The target is a bacterial KaiB domain protein: MSNYLLRLYITGNSLNSQRAIANLLKLCREELNNKYQVEIIDVLEEPARAEREKILVTPTLIKQLPPPLQRIIGDLSNRENVICGLDLIDQ

The starting binder is a nanobody, numbered sequentially along its chain: DVQLVESGGGLVQPGGSLRLSCAYSGSGAIFLLIDWYRQAPGKERELVAGIFLFFAEFADSTNYADSVKGRFTISRDSAKNTVYLQMNSLKPEDTAVYYCNAPVLRNSRVYNYWGQGTQVTVSS

Computed backbone of the complex, before any changes:
Amino acid sequence: MSNYLLRLYITGNSLNSQRAIANLLKLCREELNNKYQVEIIDVLEEPARAEREKILVTPTLIKQLPPPLQRIIGDLSNRENVICGLDLIDQ
Amino acid sequence: DVQLVESGGGLVQPGGSLRLSCAYSGSGAIFLLIDWYRQAPGKERELVAGIFLFFAEFADSTNYADSVKGRFTISRDSAKNTVYLQMNSLKPEDTAVYYCNAPVLRNSRVYNYWGQGTQVTVSS
């Protein structure tokens, strides 16, 4: 029922950035049935936003909605850890 | 200015083949992947096949719904900015409007775009 709001913070177009984006898109398609909003924020382009959100390392994925706010650090390659760590499955 | 345009649909006999095309375009847009969906009358849209476009490590990675594995093949021609869905061994159950869909990165946001659809009818 709930729409997801997800923000992925990256640094440039590195391999880690590309992996995180690809893994996120696979997750959204397969687990969220295209019922999501995604932003991809490059900290090199928006450093003030990254600082305000206290992004210390990239990639970092923040699930802003639905509450509670949760975050996962890394390239999101372990799908089960991301699903569990962000509580992304909602009935 | 982002566009997805499907073509190649039509009427075909059971056991026949069709190739659908999805031409994609847009200034300043990064097409991350292309999915084919279909929607039969009275049913929800369902994912048929997908292909990753942009990512060096994942480029040309494909996925298929179980119902079409071994019969459908998704591919791309990046020179023509076109993704193809080759549909073989078509069954009446494949009758649907087929849509292409893409998550597109523009201005830090990912937007999903849909084409207008192309009708595939499998009937004798």

The site spans a helical face of the target, from Leu15 to Arg29, and a strand running from Val38 to Ile41. At the start, the binder's CDR1 meets target Leu25 and Arg29, CDR2 lays phenylalanines along the helix, and CDR3 pairs with the strand through backbone hydrogen bonds. All structures and binding effects here are computed rather than measured, so they may be mistaken. Each variant changes the binder and is compared with the working design, the best so far.

What happens with Phe55 to Tyr in CDR2, plus Leu105 to Ile and Arg109 to Asp in CDR3? The combination is predicted to be very harmful, and the binder cannot be placed reliably. Phe55 rested against target Gln18, Ile21 and Ala22, and Leu105 against target Ile40. Arg109 formed a salt bridge with target Glu39, which an aspartate would probably repel, though the three effects cannot be separated.

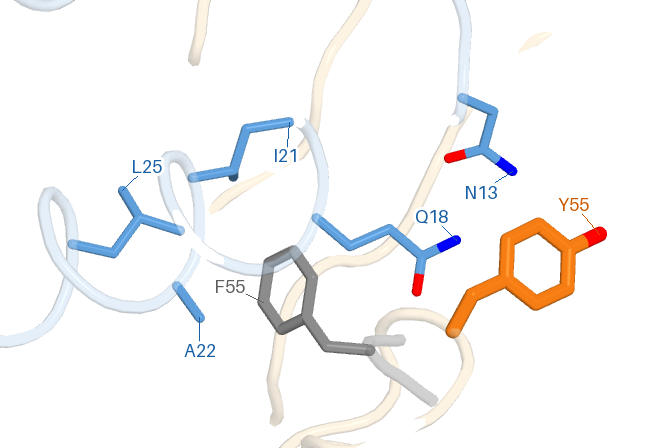
Phe55 to Tyr near target Gln18, Ile21 and Ala22, with the old side chain gray, the new one orange and target residues blue. Here and below, any dashes link polar atoms that lie close in one sampled model; the text counts only contacts that most of the models share.

How do Leu32 to Val and Asp35 to Ser in CDR1 fare with Leu105 to Lys? This variant is predicted to be very harmful, with no dependable binding geometry. It shortens a side chain touching target Leu25, removes the charge that paired with target Arg29, and puts a charge where leucine met the nonpolar target Ile40. Any of these could be costly.

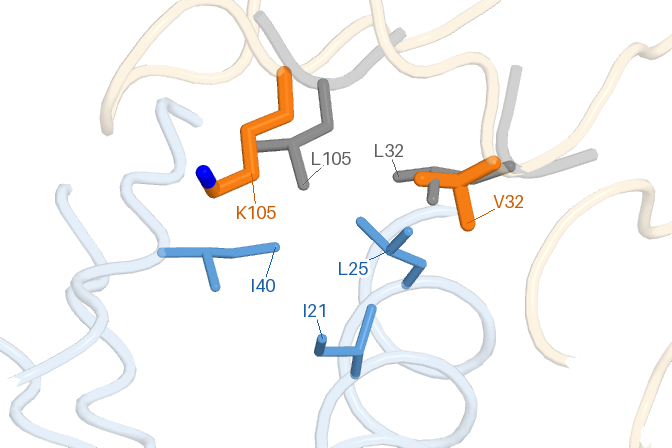
Leu32 to Val and Leu105 to Lys, with target Ile21, Leu25 and Ile40.

What about Leu32 to Thr, together with Phe52 to Leu and Glu57 to Asn in CDR2? The set is predicted to be harmful, and the complex becomes uncertain. Glu57 had no consistent partner, but Leu32 touched target Leu25 and Phe52 covered target Ala22 and Lys26. Smaller replacements may leave the helix poorly covered.

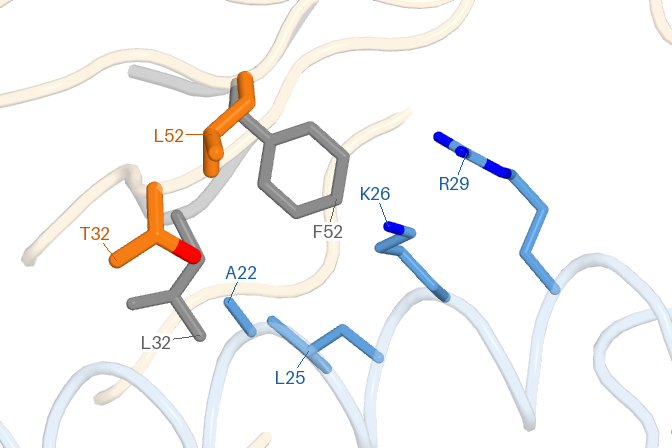
Phe52 to Leu and Leu32 to Thr, with the variant overlaid on the earlier pose beside target Ala22, Leu25 and Lys26.

What does Phe55 to Leu do alone? It is predicted to be helpful, and this variant becomes the working design. Leucine keeps the contacts with target Gln18 and Ala22 but gives up Ile21. A shorter reach does not itself explain the gain; perhaps a compact nonpolar side chain sits more easily against the helix than a ring.

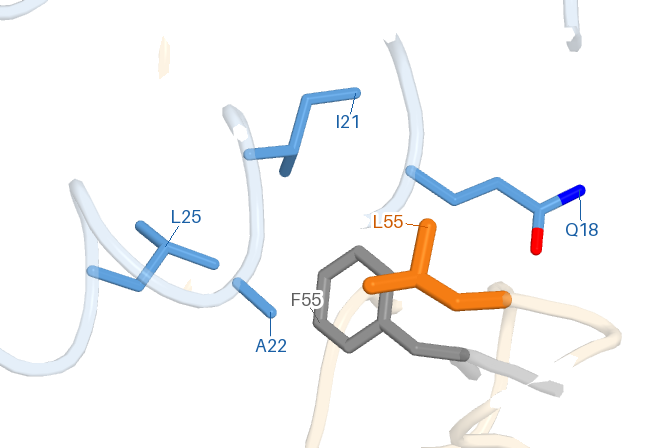
Phe55 to Leu beside target Gln18, Ile21, Ala22 and Leu25.

And the same change next door, Phe54 to Leu? Here the change is predicted to be harmful. The ring lay against target Asn13, whereas leucine finds no lasting partner. Binder Leu55, Ala56 and Glu57 pick up contacts with target Ile21, Gln18 and Arg19, respectively, but binder Ser108 loses its hydrogen bond to target Glu46. The gains apparently do not cover the losses.

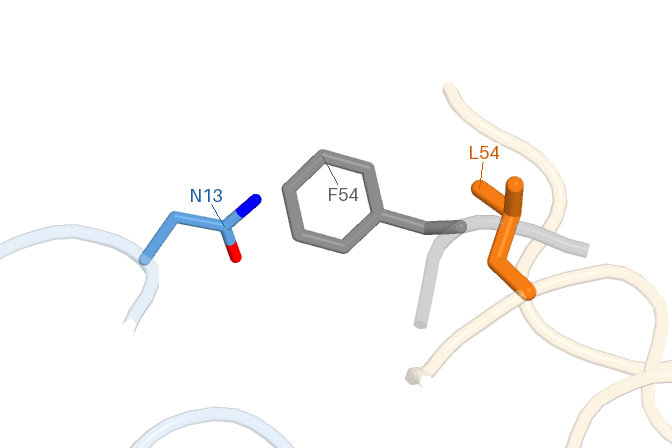
Phe54 to Leu beside target Asn13.

How does the interface respond to Arg109 to Ile? The swap is predicted to be harmful. Arginine lay along target Glu39, while isoleucine only grazes it and Val38. Binder Tyr37 gains a hydrogen bond to target Asn34, but the Ser108 bond to target Glu46 disappears. A long, positive side chain seems a better neighbor for this acidic spot.

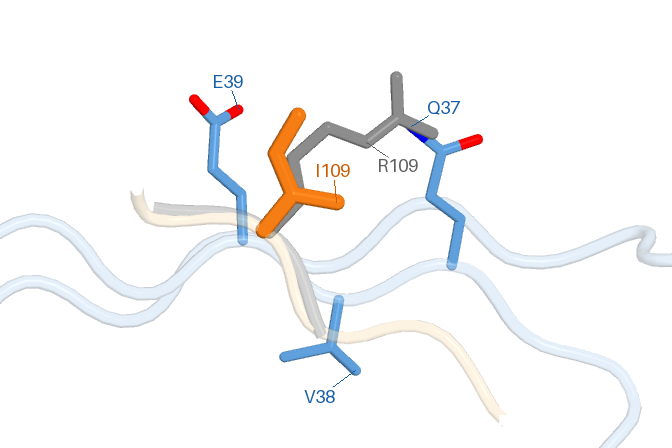
Arg109 to Ile beside target Gln37, Val38 and Glu39.

What if Phe54 to Leu comes with Asn112 to Gln in CDR3? Together they are predicted to be very harmful, more so than the leucine alone. Position 54 again loses target Asn13, and Gln112 merely brushes target Tyr36, to which asparagine was hydrogen bonded. Binder Pro103 also leaves target Leu25, although binder Asn63 gains a hydrogen bond to target Arg29.

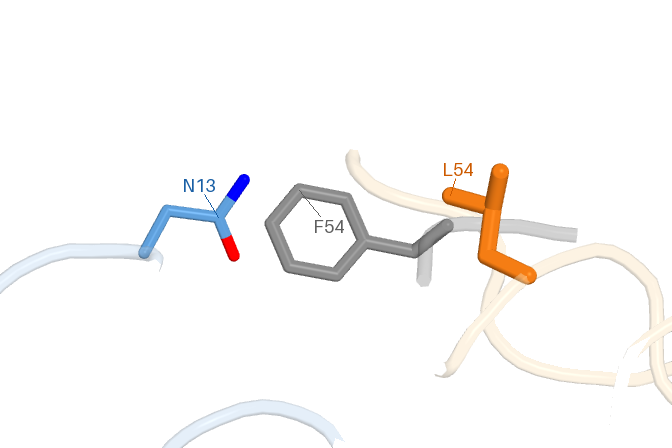
Phe54 to Leu near target Asn13.

Where do Phe52 to Met, Phe54 to Leu and Arg109 to Ile lead? The trio is predicted to be harmful. Met52 keeps target Ala22 but not Lys26, Leu54 trades target Asn13 for Ile21, and Ile109 hardly reaches the strand. Binder Ala56 also loses a backbone hydrogen bond to target Gln18. Two of these changes were unfavorable alone, so the result says little about methionine.

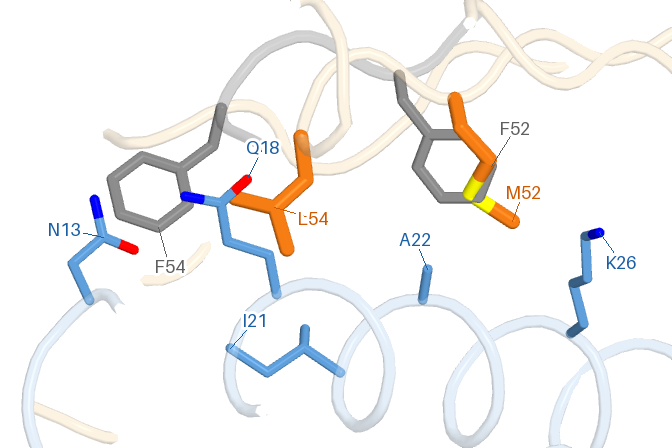
Phe54 to Leu and Phe52 to Met, with target Asn13, Ile21, Ala22 and Lys26.

What comes of pairing Arg109 to Ile with Asn112 to Gln? This pair is predicted to be harmful. Gln112 preserves the hydrogen bond to target Tyr36, but Ile109 only skims target Val38 and Glu39, and binder Ser108 again lets go of target Glu46. The resemblance to Ile109 alone suggests that losing the arginine is the main cost.

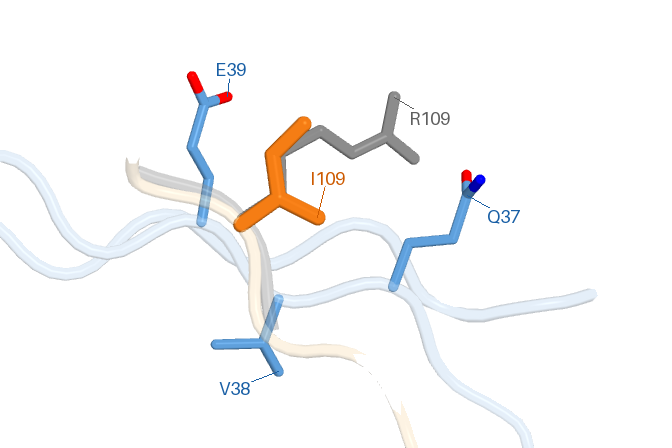
Arg109 to Ile near target Gln37, Val38 and Glu39.

How about Phe52 to Leu and Phe54 to Gln, with Pro103 to Met in CDR3? These changes are predicted to be very harmful, leaving the binder without a convincing placement. The rings touched target Ala22, Lys26 and Asn13, and the proline touched target Leu25. Proline also restrains the backbone, so replacing it may loosen CDR3.

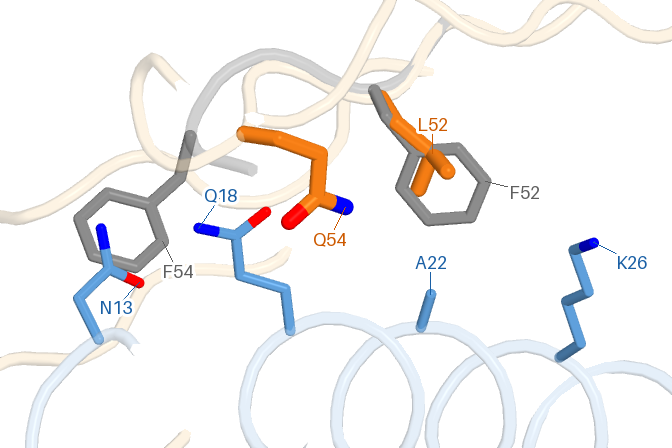
Phe52 to Leu and Phe54 to Gln, with the variant overlaid on the earlier pose near target Asn13, Ala22 and Lys26.

What follows from Leu33 to Trp in CDR1 with Asn112 to Ser? The outcome is predicted to be very harmful, and no trustworthy complex emerges. Leu33 sat against target Leu25, where tryptophan may be too bulky. Serine may also be too short to reach target Tyr36 as asparagine did.

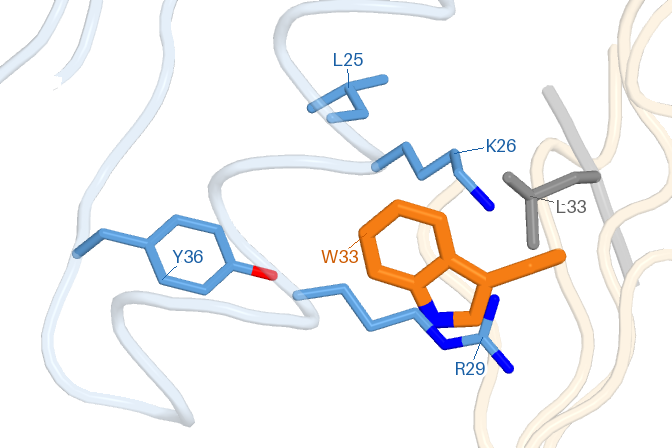
Leu33 to Trp among target Leu25, Lys26, Arg29 and Tyr36.

How does CDR2 take Phe54 to Trp and Leu55 to Asn? The double change is predicted to be very harmful. Tryptophan keeps target Asn13 and adds Gln18 and Ile21, but Asn55 loses target Ala22 and makes only glancing contact with Asn13 and Gln18. The larger ring may crowd its neighbor, or a polar residue at 55 may suit the helix poorly.

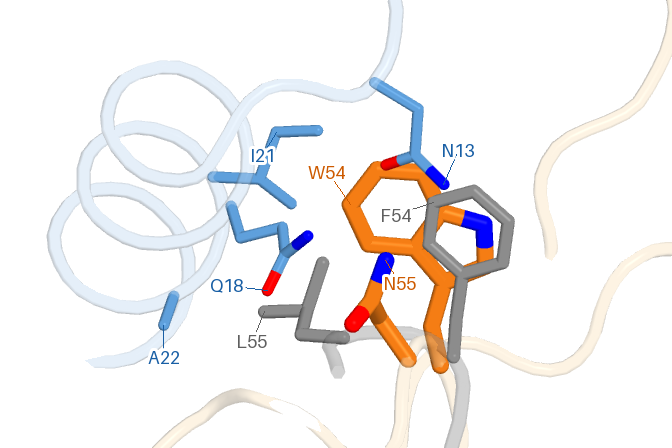
Phe54 to Trp and Leu55 to Asn, with target Asn13, Gln18, Ile21 and Ala22.

What is the effect of Leu33 to Thr with Pro103 to Asn? It is predicted to be very harmful, and the binder's position is left unresolved. Both original residues touched target Leu25 from different loops. Their polar replacements probably make a poor cover for that hydrophobic side chain.

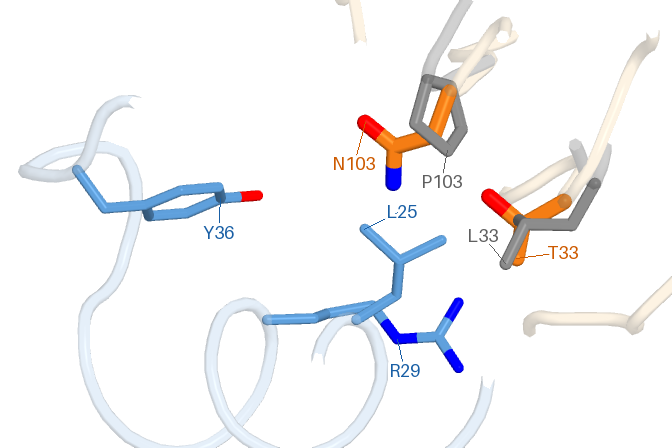
Leu33 to Thr and Pro103 to Asn, with target Leu25, Arg29 and Tyr36.

What about Phe54 to Met, Arg109 to Leu and Val110 to Ala? This combination is predicted to be very harmful, with no reliable docking arrangement. Phe54 touched target Asn13, and Arg109 lay along target Glu39. Val110 made a backbone hydrogen bond with target Val38 while its side chain met Val38 and Ile40. Alanine could keep that bond but would fill less space.

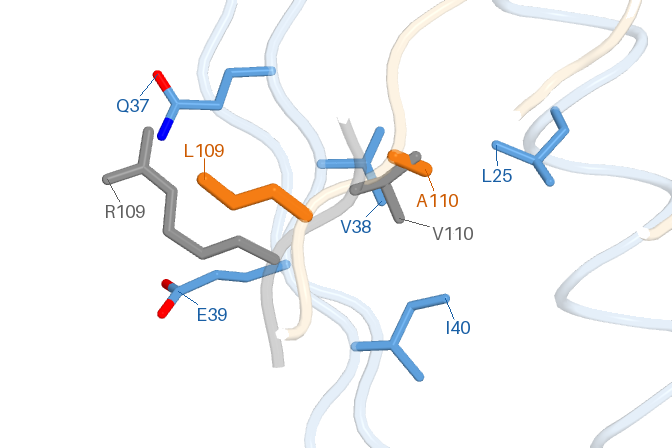
Val110 to Ala and Arg109 to Leu, with target Val38, Glu39 and Ile40.

What does Ser108 to Ala do in CDR3? This single change is predicted to be very harmful, and the complex can no longer be modelled with confidence. Serine bonded to target Ile40 through its backbone and to target Glu46 through its side chain. Alanine lacks only the hydroxyl, suggesting that this group helps hold the loop against the strand.

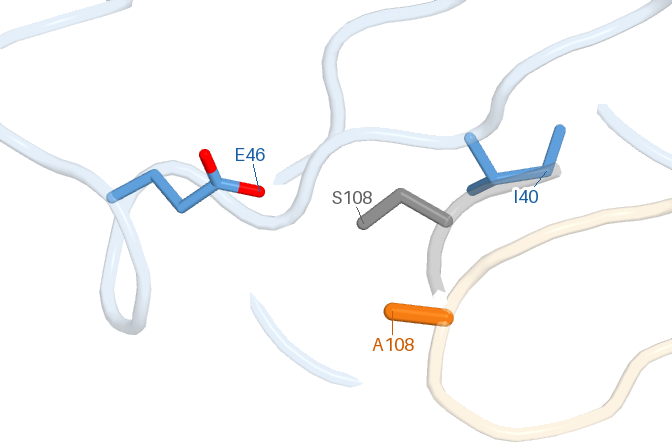
Ser108 to Ala beside target Ile40 and Glu46.

How do Asp35 to Glu and Leu55 to Arg fare? The two are predicted to be harmful. Glu35 keeps the salt bridge to target Arg29 but lies less snugly against it, while Arg55 loses target Ala22 and only brushes Asn13 and Gln18. The binder shifts, bringing its Phe58 onto target Ser14 and Leu15. Binder Leu33, Leu47 and Phe52 lose target Leu25, Arg29 and Lys26, respectively, so keeping the charge pair does not preserve the surrounding fit.

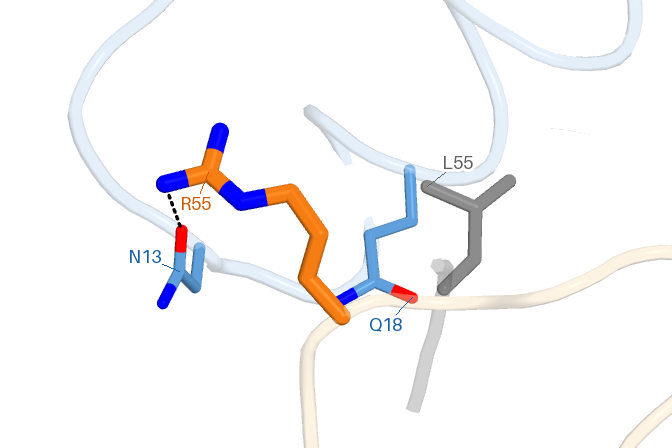
Leu55 to Arg near target Asn13 and Gln18, with the old binder overlaid on the new pose.

What happens with Leu33 to Met, Phe52 to Met and Asn112 to Gln? The set is predicted to be helpful, and all three enter the working design. Met33 keeps target Leu25 and also reaches Arg29, while Met52 covers target Ala22 and Lys26 as the ring did. Gln112 exchanges the hydrogen bond to target Tyr36 for contact with Asn34. Flexible, nonpolar methionine may mold well to the helix, but no single change can take the credit.

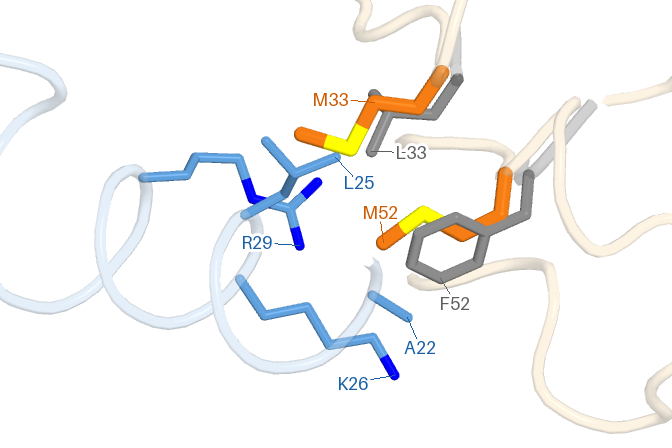
Phe52 to Met and Leu33 to Met, with target Ala22, Leu25, Lys26 and Arg29.

And Ile30 to Arg in CDR1, together with Phe54 to Leu? This variant is predicted to be helpful, and both changes are kept. Ile30 had no regular partner, and arginine lightly touches target Asn13 and Gln18. Phe54 had by now settled against target Ile21; leucine holds that contact and adds Ala22, which binder Leu55 gives up. Since the same leucine was unfavorable earlier, its value may depend on its neighbors, or the gain may come from Arg30.

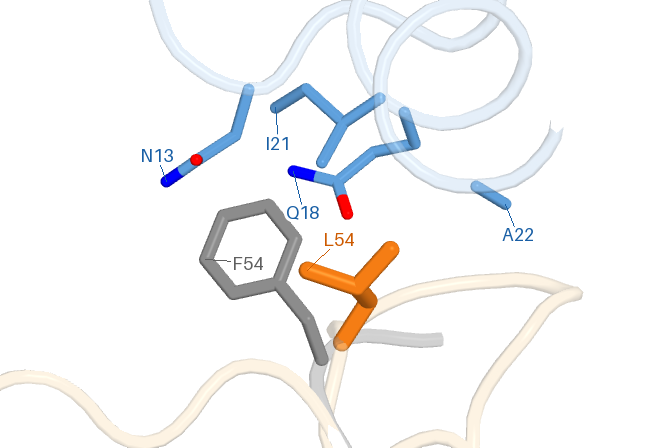
Phe54 to Leu among target Asn13, Gln18, Ile21 and Ala22.

The best design overall carries Arg30, Met33, Met52, Leu54, Leu55 and Gln112. It is predicted to be a large improvement on the start, with a confidently modelled interface: DVQLVESGGGLVQPGGSLRLSCAYSGSGARFLMIDWYRQAPGKERELVAGIMLLLAEFADSTNYADSVKGRFTISRDSAKNTVYLQMNSLKPEDTAVYYCNAPVLRNSRVYQYWGQGTQVTVSS

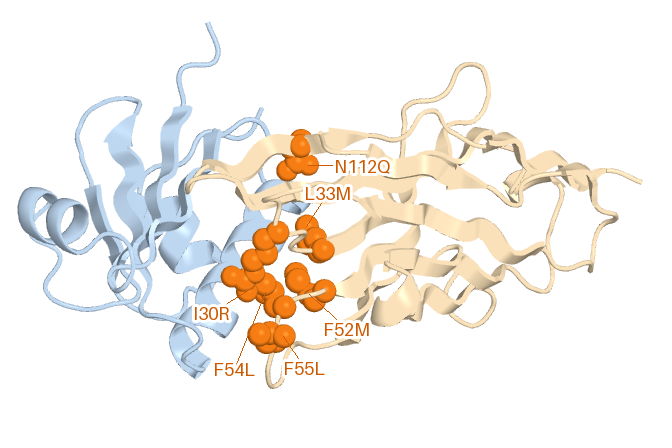
The final complex, with the target pale blue, the binder pale orange and side chains that differ from the start as orange spheres.

On the target's helix, the predictions favor a well-fitted nonpolar cover. Binder Leu32, Met33 and Pro103 surround target Leu25, while Met52, Leu54 and Phe58 gather around target Ala22. Leucine is preferred to phenylalanine at binder position 55, though in the final complex its contact is a backbone hydrogen bond to target Gln18. Charged partners border this patch: binder Asp35 pairs with target Arg29, supported by Asn63 and Leu47 from the framework, and binder Glu57 pairs with target Arg19.

Along the strand, the predictions favor keeping CDR3's original contacts. That means backbone pairing from binder positions 108 and 110, serine at 108 for target Glu46, arginine at 109 for target Glu39, and nonpolar side chains at 105 and 110 against target Ile40.

The clearest things to avoid are removing the Ser108 hydroxyl and replacing Arg109 with a nonpolar residue. Polar residues at binder positions 32, 33, 55 and 103, and tryptophan at 33 or 54, also look unfavorable, although they appear only alongside other changes. Position 54 is best judged together with its neighbors.